Student: The target is the arsenical resistance operon repressor. Where does this 66-residue minibinder sit on it?

Target: MSYKELSTILKILSDSSRLEILDLLSCGELCACDLLEHFQFSQPTLSHHMKSLVDNELVTTRKDGNKHWYQLNHAILDDIIQNLNIINTSNQRCVCKNVKSGDC

Starting binder: SKAARIQDVKDYYLDESWDANWAIAKVLDNDAEGEGEKAARVAALQALLPQLEREKQEKIQAIRNQ

A model of the two together, with the target as the first chain:
């Protein structure tokens, strides 16, 4: 994942409601009705959050009868974590090679 | 039972209103359309929401009156 792609996803994640939605989905697949019962959002607000999460592959969706089901995409979250970890560790993908720290 | 039939009505109209709200979000995200075209499509979809709510309440009331 490029830093440009990572930045795009981090902008989507920079919403506390979206982070809570992802946390709730970590326990298993939920329908739109479950999410509406948990959050005090209007349908327009919640559907917008879910569309943003689905469009960025953070959540996958399926329809079963009259219910829209949502599931956390653990693979993309793992990729985000790994890319953030590059910043937190010294490894061969680090862009800060041989940067001399100095006094300012 | 009346409760189960009422729940089926609630589930159906939740699905319809969810789809309408999803479609509104999709229109607003489409940069290929002009603002006038977006406004007209959003207004048409938004008008569906109170109609769906009225239909839902009418069907629930009909079940309760049985």
């Amino acid at each position: 994942m490029s830093y440009k792609e990572l930045s795009t996803i981090l902008k989507i994640l920079s919403d506390s409601s979206r982070l809570e939605i992802l946390d709730l989905l970590s326990c298993g697949e939920l329908c739109a009705c479950d999410l509406l019962e948990h959050f005090q959002f209007s349908q327009p607000t919640l559907s917008h959050h879910m569309k943003s999460l689905v469009d960025n592959e953070l959540v996958t969706t399926r329809k079963d009868g009259n219910k829209h089901w949502y599931q956390l995409n653990h693979a993309i979250l793992d990729d985000i974590i790994q890319n953030l970890n590059i910043i937190n560790t010294s490894n061969q993908r680090c862009v800060c090679k041989n940067v001399k720290s100095g006094d300012c | 039972s009346k409760a189960a039939r009422i729940q089926d009505v609630k589930d159906y109209y939740l699905d319809e209103s969810w789809d309408a709200n999803w479609a509104i979000a999709k229109v607003l995200d489409n940069d290929a359309e002009g603002e006038g075209e977006k406004a007209a499509r959003v207004a048409a979809l938004q008008a569906l929401l109170p109609q769906l709510e009225r239909e839902k309440q009418e069907k629930i009331q009909a079940i309760r009156n049985q």

Tutor: Its first helix lies across a helical patch of the target, including Q43, M50 and K51, and strands carrying K63, H68 and Y70. All structures and outcomes here are computed, not measured.

Student: The first round is W18N+D29N. Binder W18 nestles among target A32, L36, L46, S47, M50 and H68 and hydrogen-bonds to Q43 and Y70, while D29 pairs with target K51. What affinity change is expected?

Tutor: A decrease, with no reliable bound arrangement. Asparagine probably cannot fill the tryptophan's space, though losing the salt bridge may also matter.

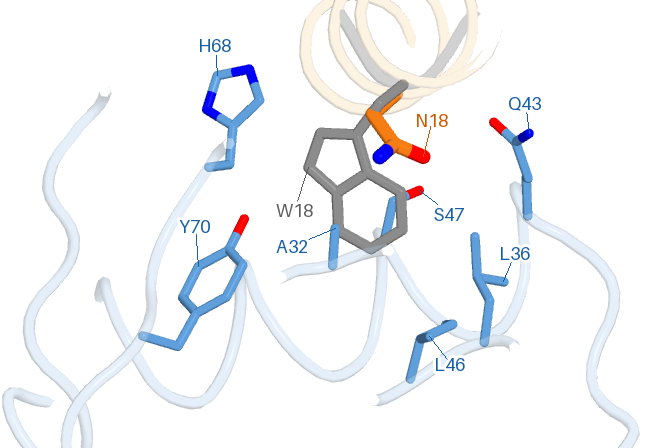
W18N is overlaid on the earlier pose near target L36, Q43 and Y70, with the old side chain gray, the new orange and target residues blue. Dashes in these pictures mark polar contacts in a single prediction; the text counts only contacts that most of the models share.

Student: Binder Y12 only grazes target N66. Is Y12R+W18L harmful or helpful?

Tutor: Harmful, the predictions suggest, and the binder's placement becomes uncertain. Leucine may be too small at 18, but the replacements are not separated here.

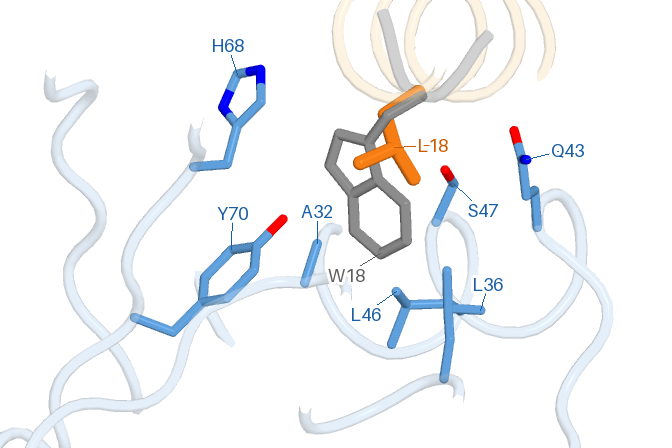
W18L is shown with target A32, L46 and Y70.

Student: Binder D19 pairs with target K63 and hydrogen-bonds to H68; W22 rests against target M50, K51, V54 and Y70. Which way does D19L+W22Y move binding?

Tutor: Downward, as predicted without any clear pose. Leucine cannot make aspartate's polar bonds, and tyrosine offers less surface than tryptophan; either could be responsible.

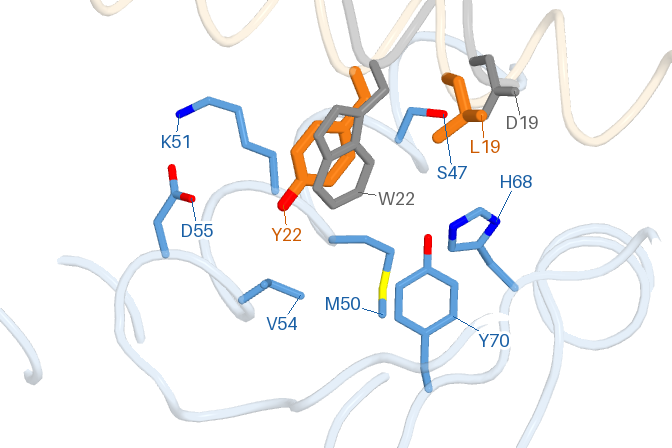
D19L and W22Y are shown with target M50, K51, H68 and Y70.

Student: Does W22F alone, at that same patch, bind more strongly than the start?

Tutor: No, predicted binding weakens, and no dependable pose emerges. An aromatic ring alone seems insufficient. The start remains the best design so far.

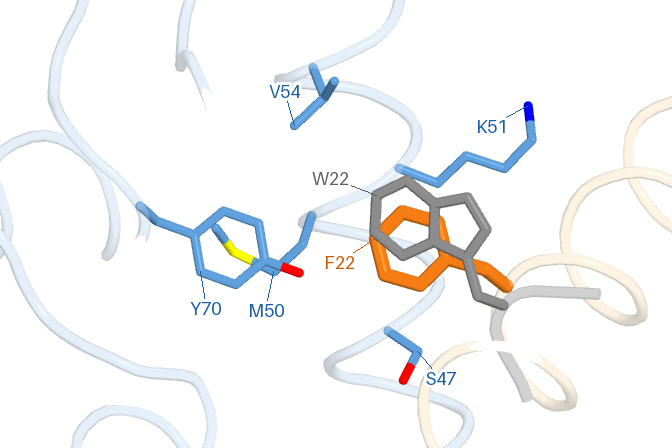
W22F is shown with target M50, K51, V54 and Y70.

Student: Binder D15 forms a salt bridge with target K63, touches N66 and hydrogen-bonds to H68. Before I order D15S, does it hurt binding?

Tutor: No, it is predicted to help greatly, and it carries forward. Serine gives up the salt bridge but keeps the other contacts, while binder D11 now pairs with target K67 and Y12 meets target N66. A smaller side chain may let the helix settle closer.

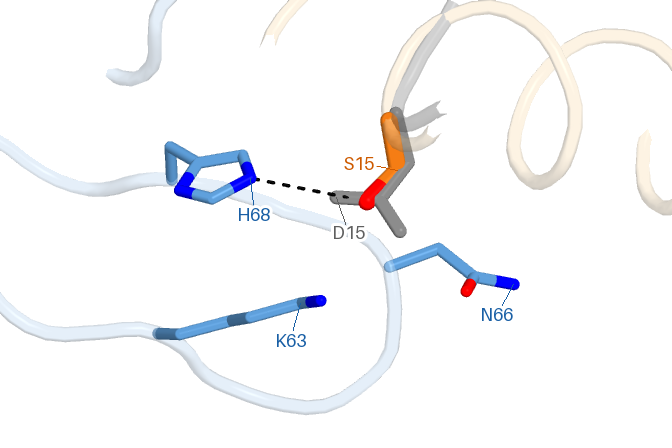
D15S is shown with target K63, N66 and H68.

Student: With S15 in place, W22 still covers target M50, K51, V54 and Y70. Does W22F impair binding now?

Tutor: Yes, severely, in the prediction. Phenylalanine retains only target K51, suggesting that tryptophan's larger ring system is needed to span the hydrophobic patch.

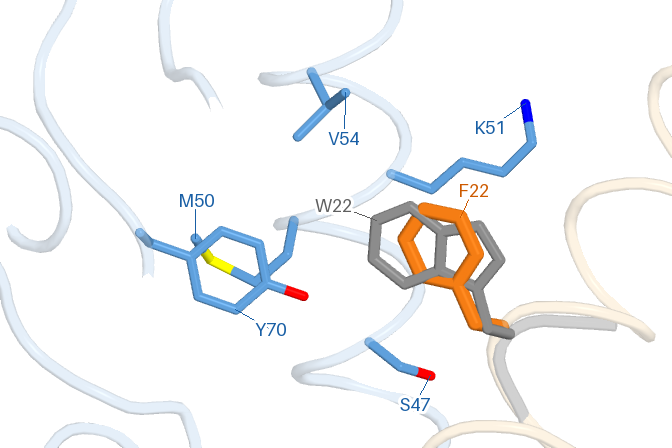
W22F is shown beside target M50, K51, V54 and Y70.

Student: Binder D19 still engages target K63 and H68, whereas binder loop residue E33 has no lasting target contact. What change is expected for D19S+E33L?

Tutor: An increase in predicted affinity, so both are kept. S19 just brushes target H68, L33 makes no steady contact, and binder A25 gains target H48. These contacts do not clearly explain the gain, and neither replacement can take sole credit.

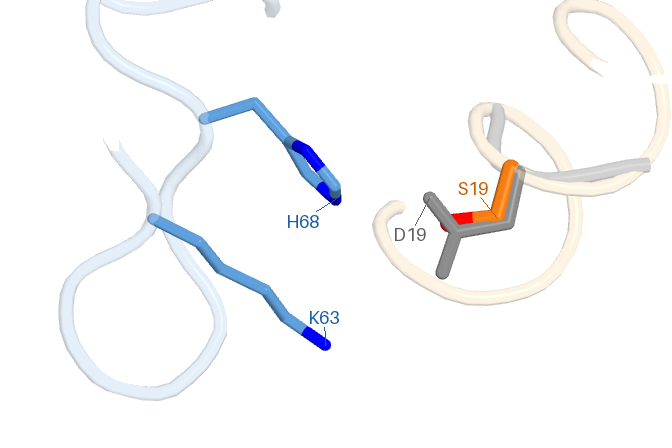
D19S is shown with target K63 and H68.

Student: Binder S15 touches target N66 and hydrogen-bonds to H68. Does S15P help or harm?

Tutor: It harms predicted binding greatly, leaving no trustworthy pose. Proline lacks the hydroxyl and probably distorts the helix.

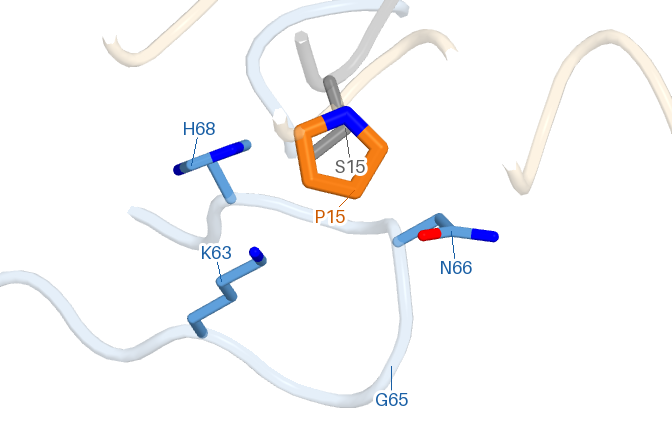
S15P is overlaid on the earlier pose near target K63, G65, N66 and H68.

Student: Binder N21 lies against target Q43 and P44. In which direction does N21F shift binding?

Tutor: Downward, as computed. Phenylalanine touches the same residues, so the contacts leave the loss unexplained.

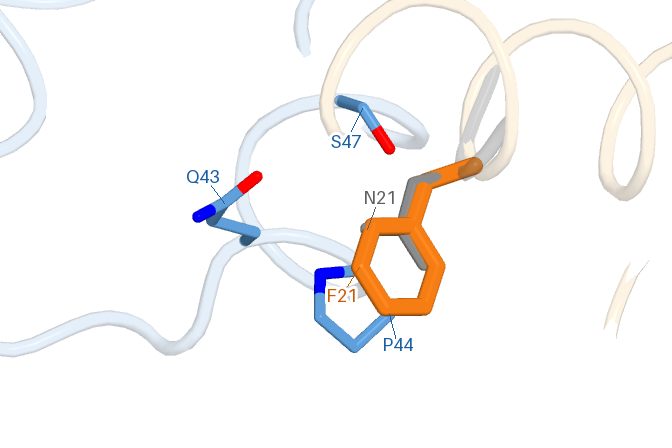
N21F is shown with target Q43, P44 and S47.

Student: Back at S15, beside target N66 and H68, does S15F beat the best design so far?

Tutor: No, modelled binding weakens sharply, and the placement is unresolved. The ring cannot supply serine's hydrogen bond and probably crowds the target's loop.

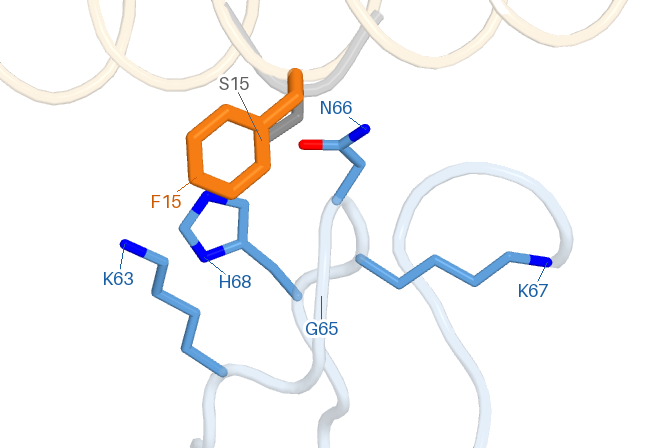
S15F is shown with target G65, N66, K67 and H68.

Student: Binder D11 pairs with target K67, and W18 fills the pocket around target L46 and M50. Would D11S+W18M hurt?

Tutor: Yes, predicted binding suffers badly, with no convincing pose. Serine removes a charge, and flexible methionine may substitute poorly for a broad, flat ring. Their shares of the loss are unknown.

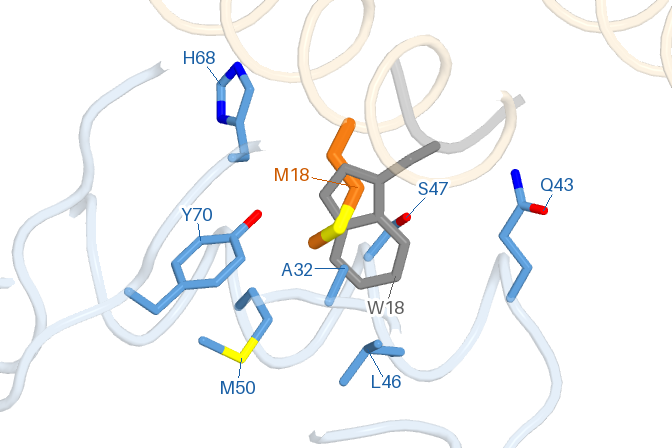
W18M is shown with target L46, M50, H68 and Y70.

Student: Binder A25 touches target H48. Does A25L impair binding?

Tutor: No, it improves predicted binding and is kept. Leucine lies against target S47 and K51, plausibly filling space that alanine leaves open. Binder S15 adds a backbone hydrogen bond to target H68, S19 also bonds to that histidine, and W18 now packs against target Q43.

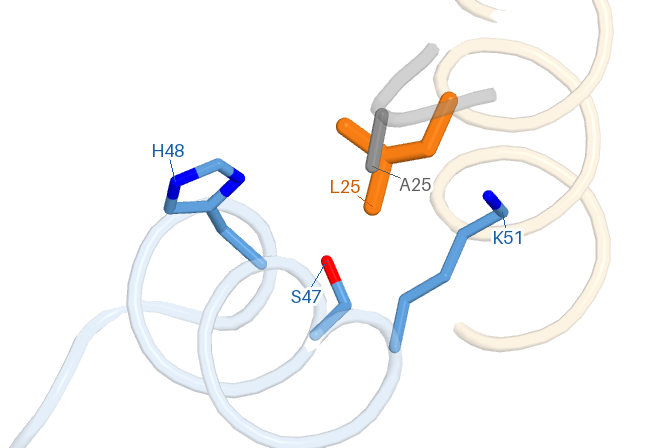
A25L is shown with target S47, H48 and K51.

Student: Binder S17 hydrogen-bonds to target Q43. What should S17T do to affinity?

Tutor: A decrease is expected. Threonine touches target Q43 without the hydrogen bond, perhaps because its methyl group turns the hydroxyl away.

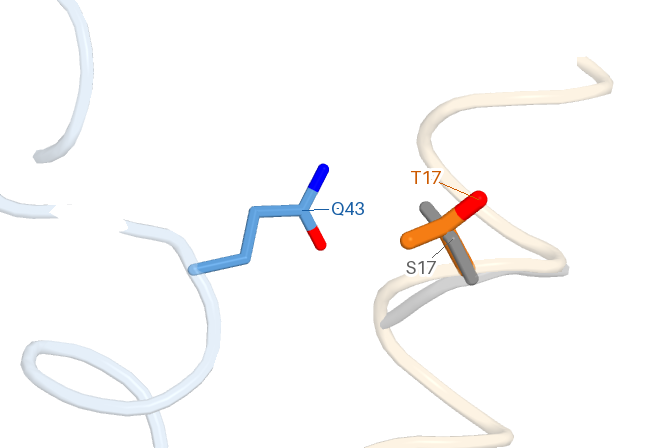
S17T is shown with target Q43.

Student: Binder S19 hydrogen-bonds to target H68. Is S19Y helpful or harmful?

Tutor: Very harmful, by the prediction, with no settled pose. Tyrosine is probably too bulky to fit against the target's strands.

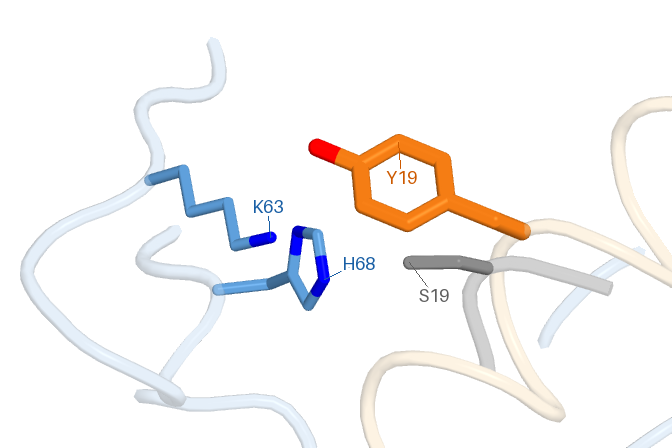
S19Y is shown with target K63 and H68.

Student: This round is W18L alone, where tryptophan fills its pocket and bonds to target Q43 and Y70. Which way does binding go?

Tutor: Steeply downward, as modelled. Leucine touches only target H68. Binder S19 also loses its bond to that histidine, and W22 loses target Y70, so W18 seems to hold its neighbours in position too.

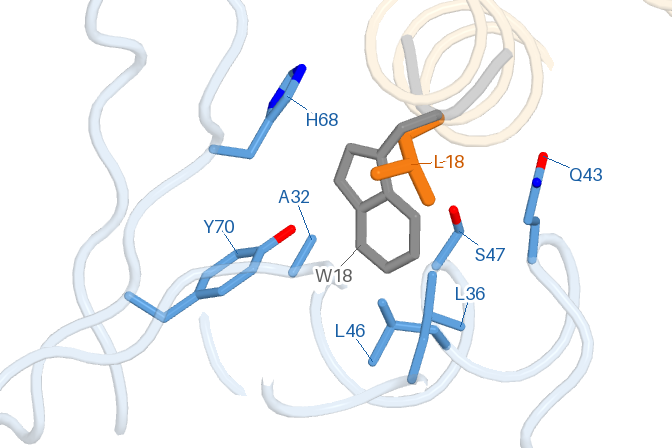
W18L is shown with target L36, Q43, H68 and Y70.

Student: Binder S15 now meets target H68 through side-chain and backbone hydrogen bonds, and still touches N66. Does S15Y strengthen binding?

Tutor: No, predicted binding is far weaker, and the pose is uncertain. As with phenylalanine, bulk is the likely problem, and a hydroxyl does not compensate.

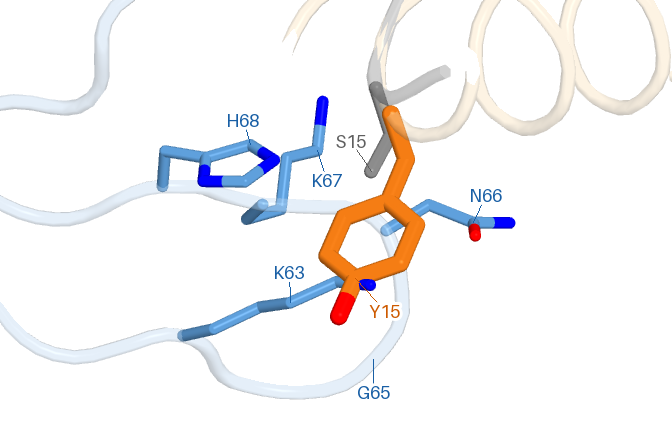
S15Y is overlaid on the earlier pose near target G65, N66, K67 and H68.

Student: Binder L14 sits against target C33, L36 and Q43. If I order L14Y, should I expect binding to suffer?

Tutor: Yes, a large loss is predicted. Tyrosine keeps target C33 and L36 but loses Q43. Binder D11 and Y12 let go of target K67 and N66, and S15 loses its backbone bond to target H68. The ring may push this end of the helix away.

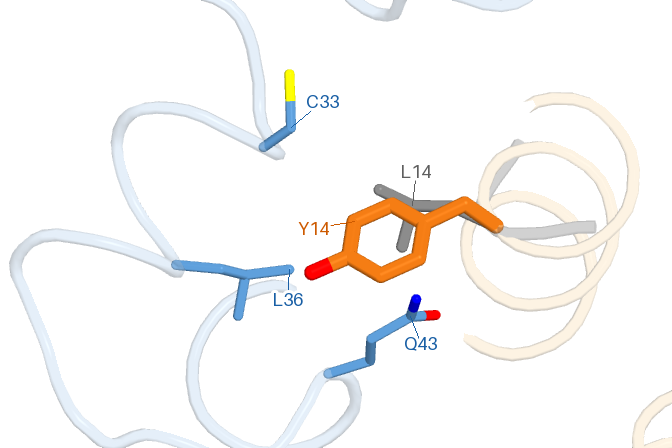
L14Y is shown with target C33, L36 and Q43.

Student: Binder K26 rests against target K51. Does K26D impair binding?

Tutor: No, predicted binding is about the same. Aspartate forms a salt bridge with target K51, but the cost of shedding water may offset the attraction. K26 stays.

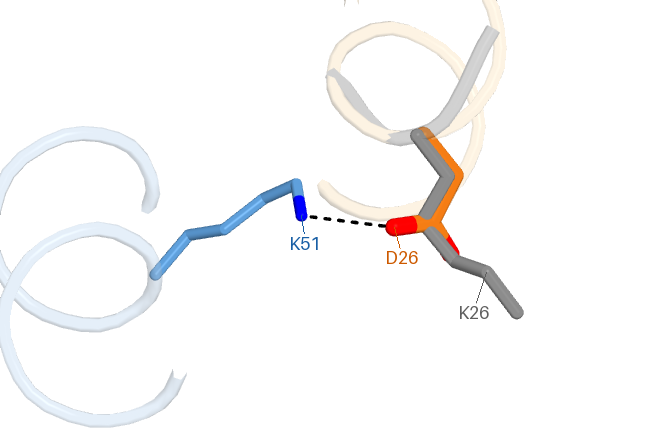
K26D is shown with target K51.

Student: Which design comes out best overall?

Tutor: The one carrying D15S+D19S+A25L+E33L. It is predicted to bind far better than the start, with a confidently modelled interface.

Final binder: SKAARIQDVKDYYLSESWSANWAILKVLDNDALGEGEKAARVAALQALLPQLEREKQEKIQAIRNQ

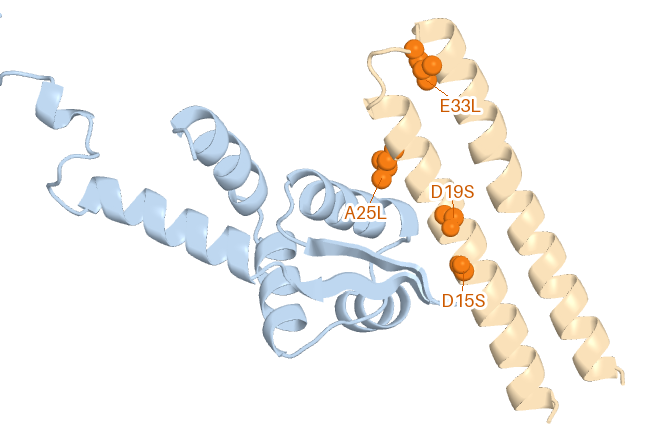
The final complex is shown with the target pale blue, the binder pale orange and side chains that differ from the start as orange spheres.

Student: So what does this target want from a binder?

Tutor: The predictions favor a helix anchored by two tryptophans: W18 in the pocket lined by target L36, L46 and Y70, and W22 across target M50, K51 and V54. Leucines suit the flanking binder positions 14 and 25. Facing target H68, they favor small polar side chains, with serine at 15 and, less certainly because it arrives with E33L, at 19. Binder S17 and N21 suit the area around target Q43, while D11 and D29 pair with target lysines, though neither aspartate is tested alone.

They disfavor shrinking either tryptophan, proline at 15, and the aromatic replacements tried at 14, 15, 19 and 21. An added salt bridge at 26 brings no predicted gain, so close fit appears to matter more here than extra charge pairing.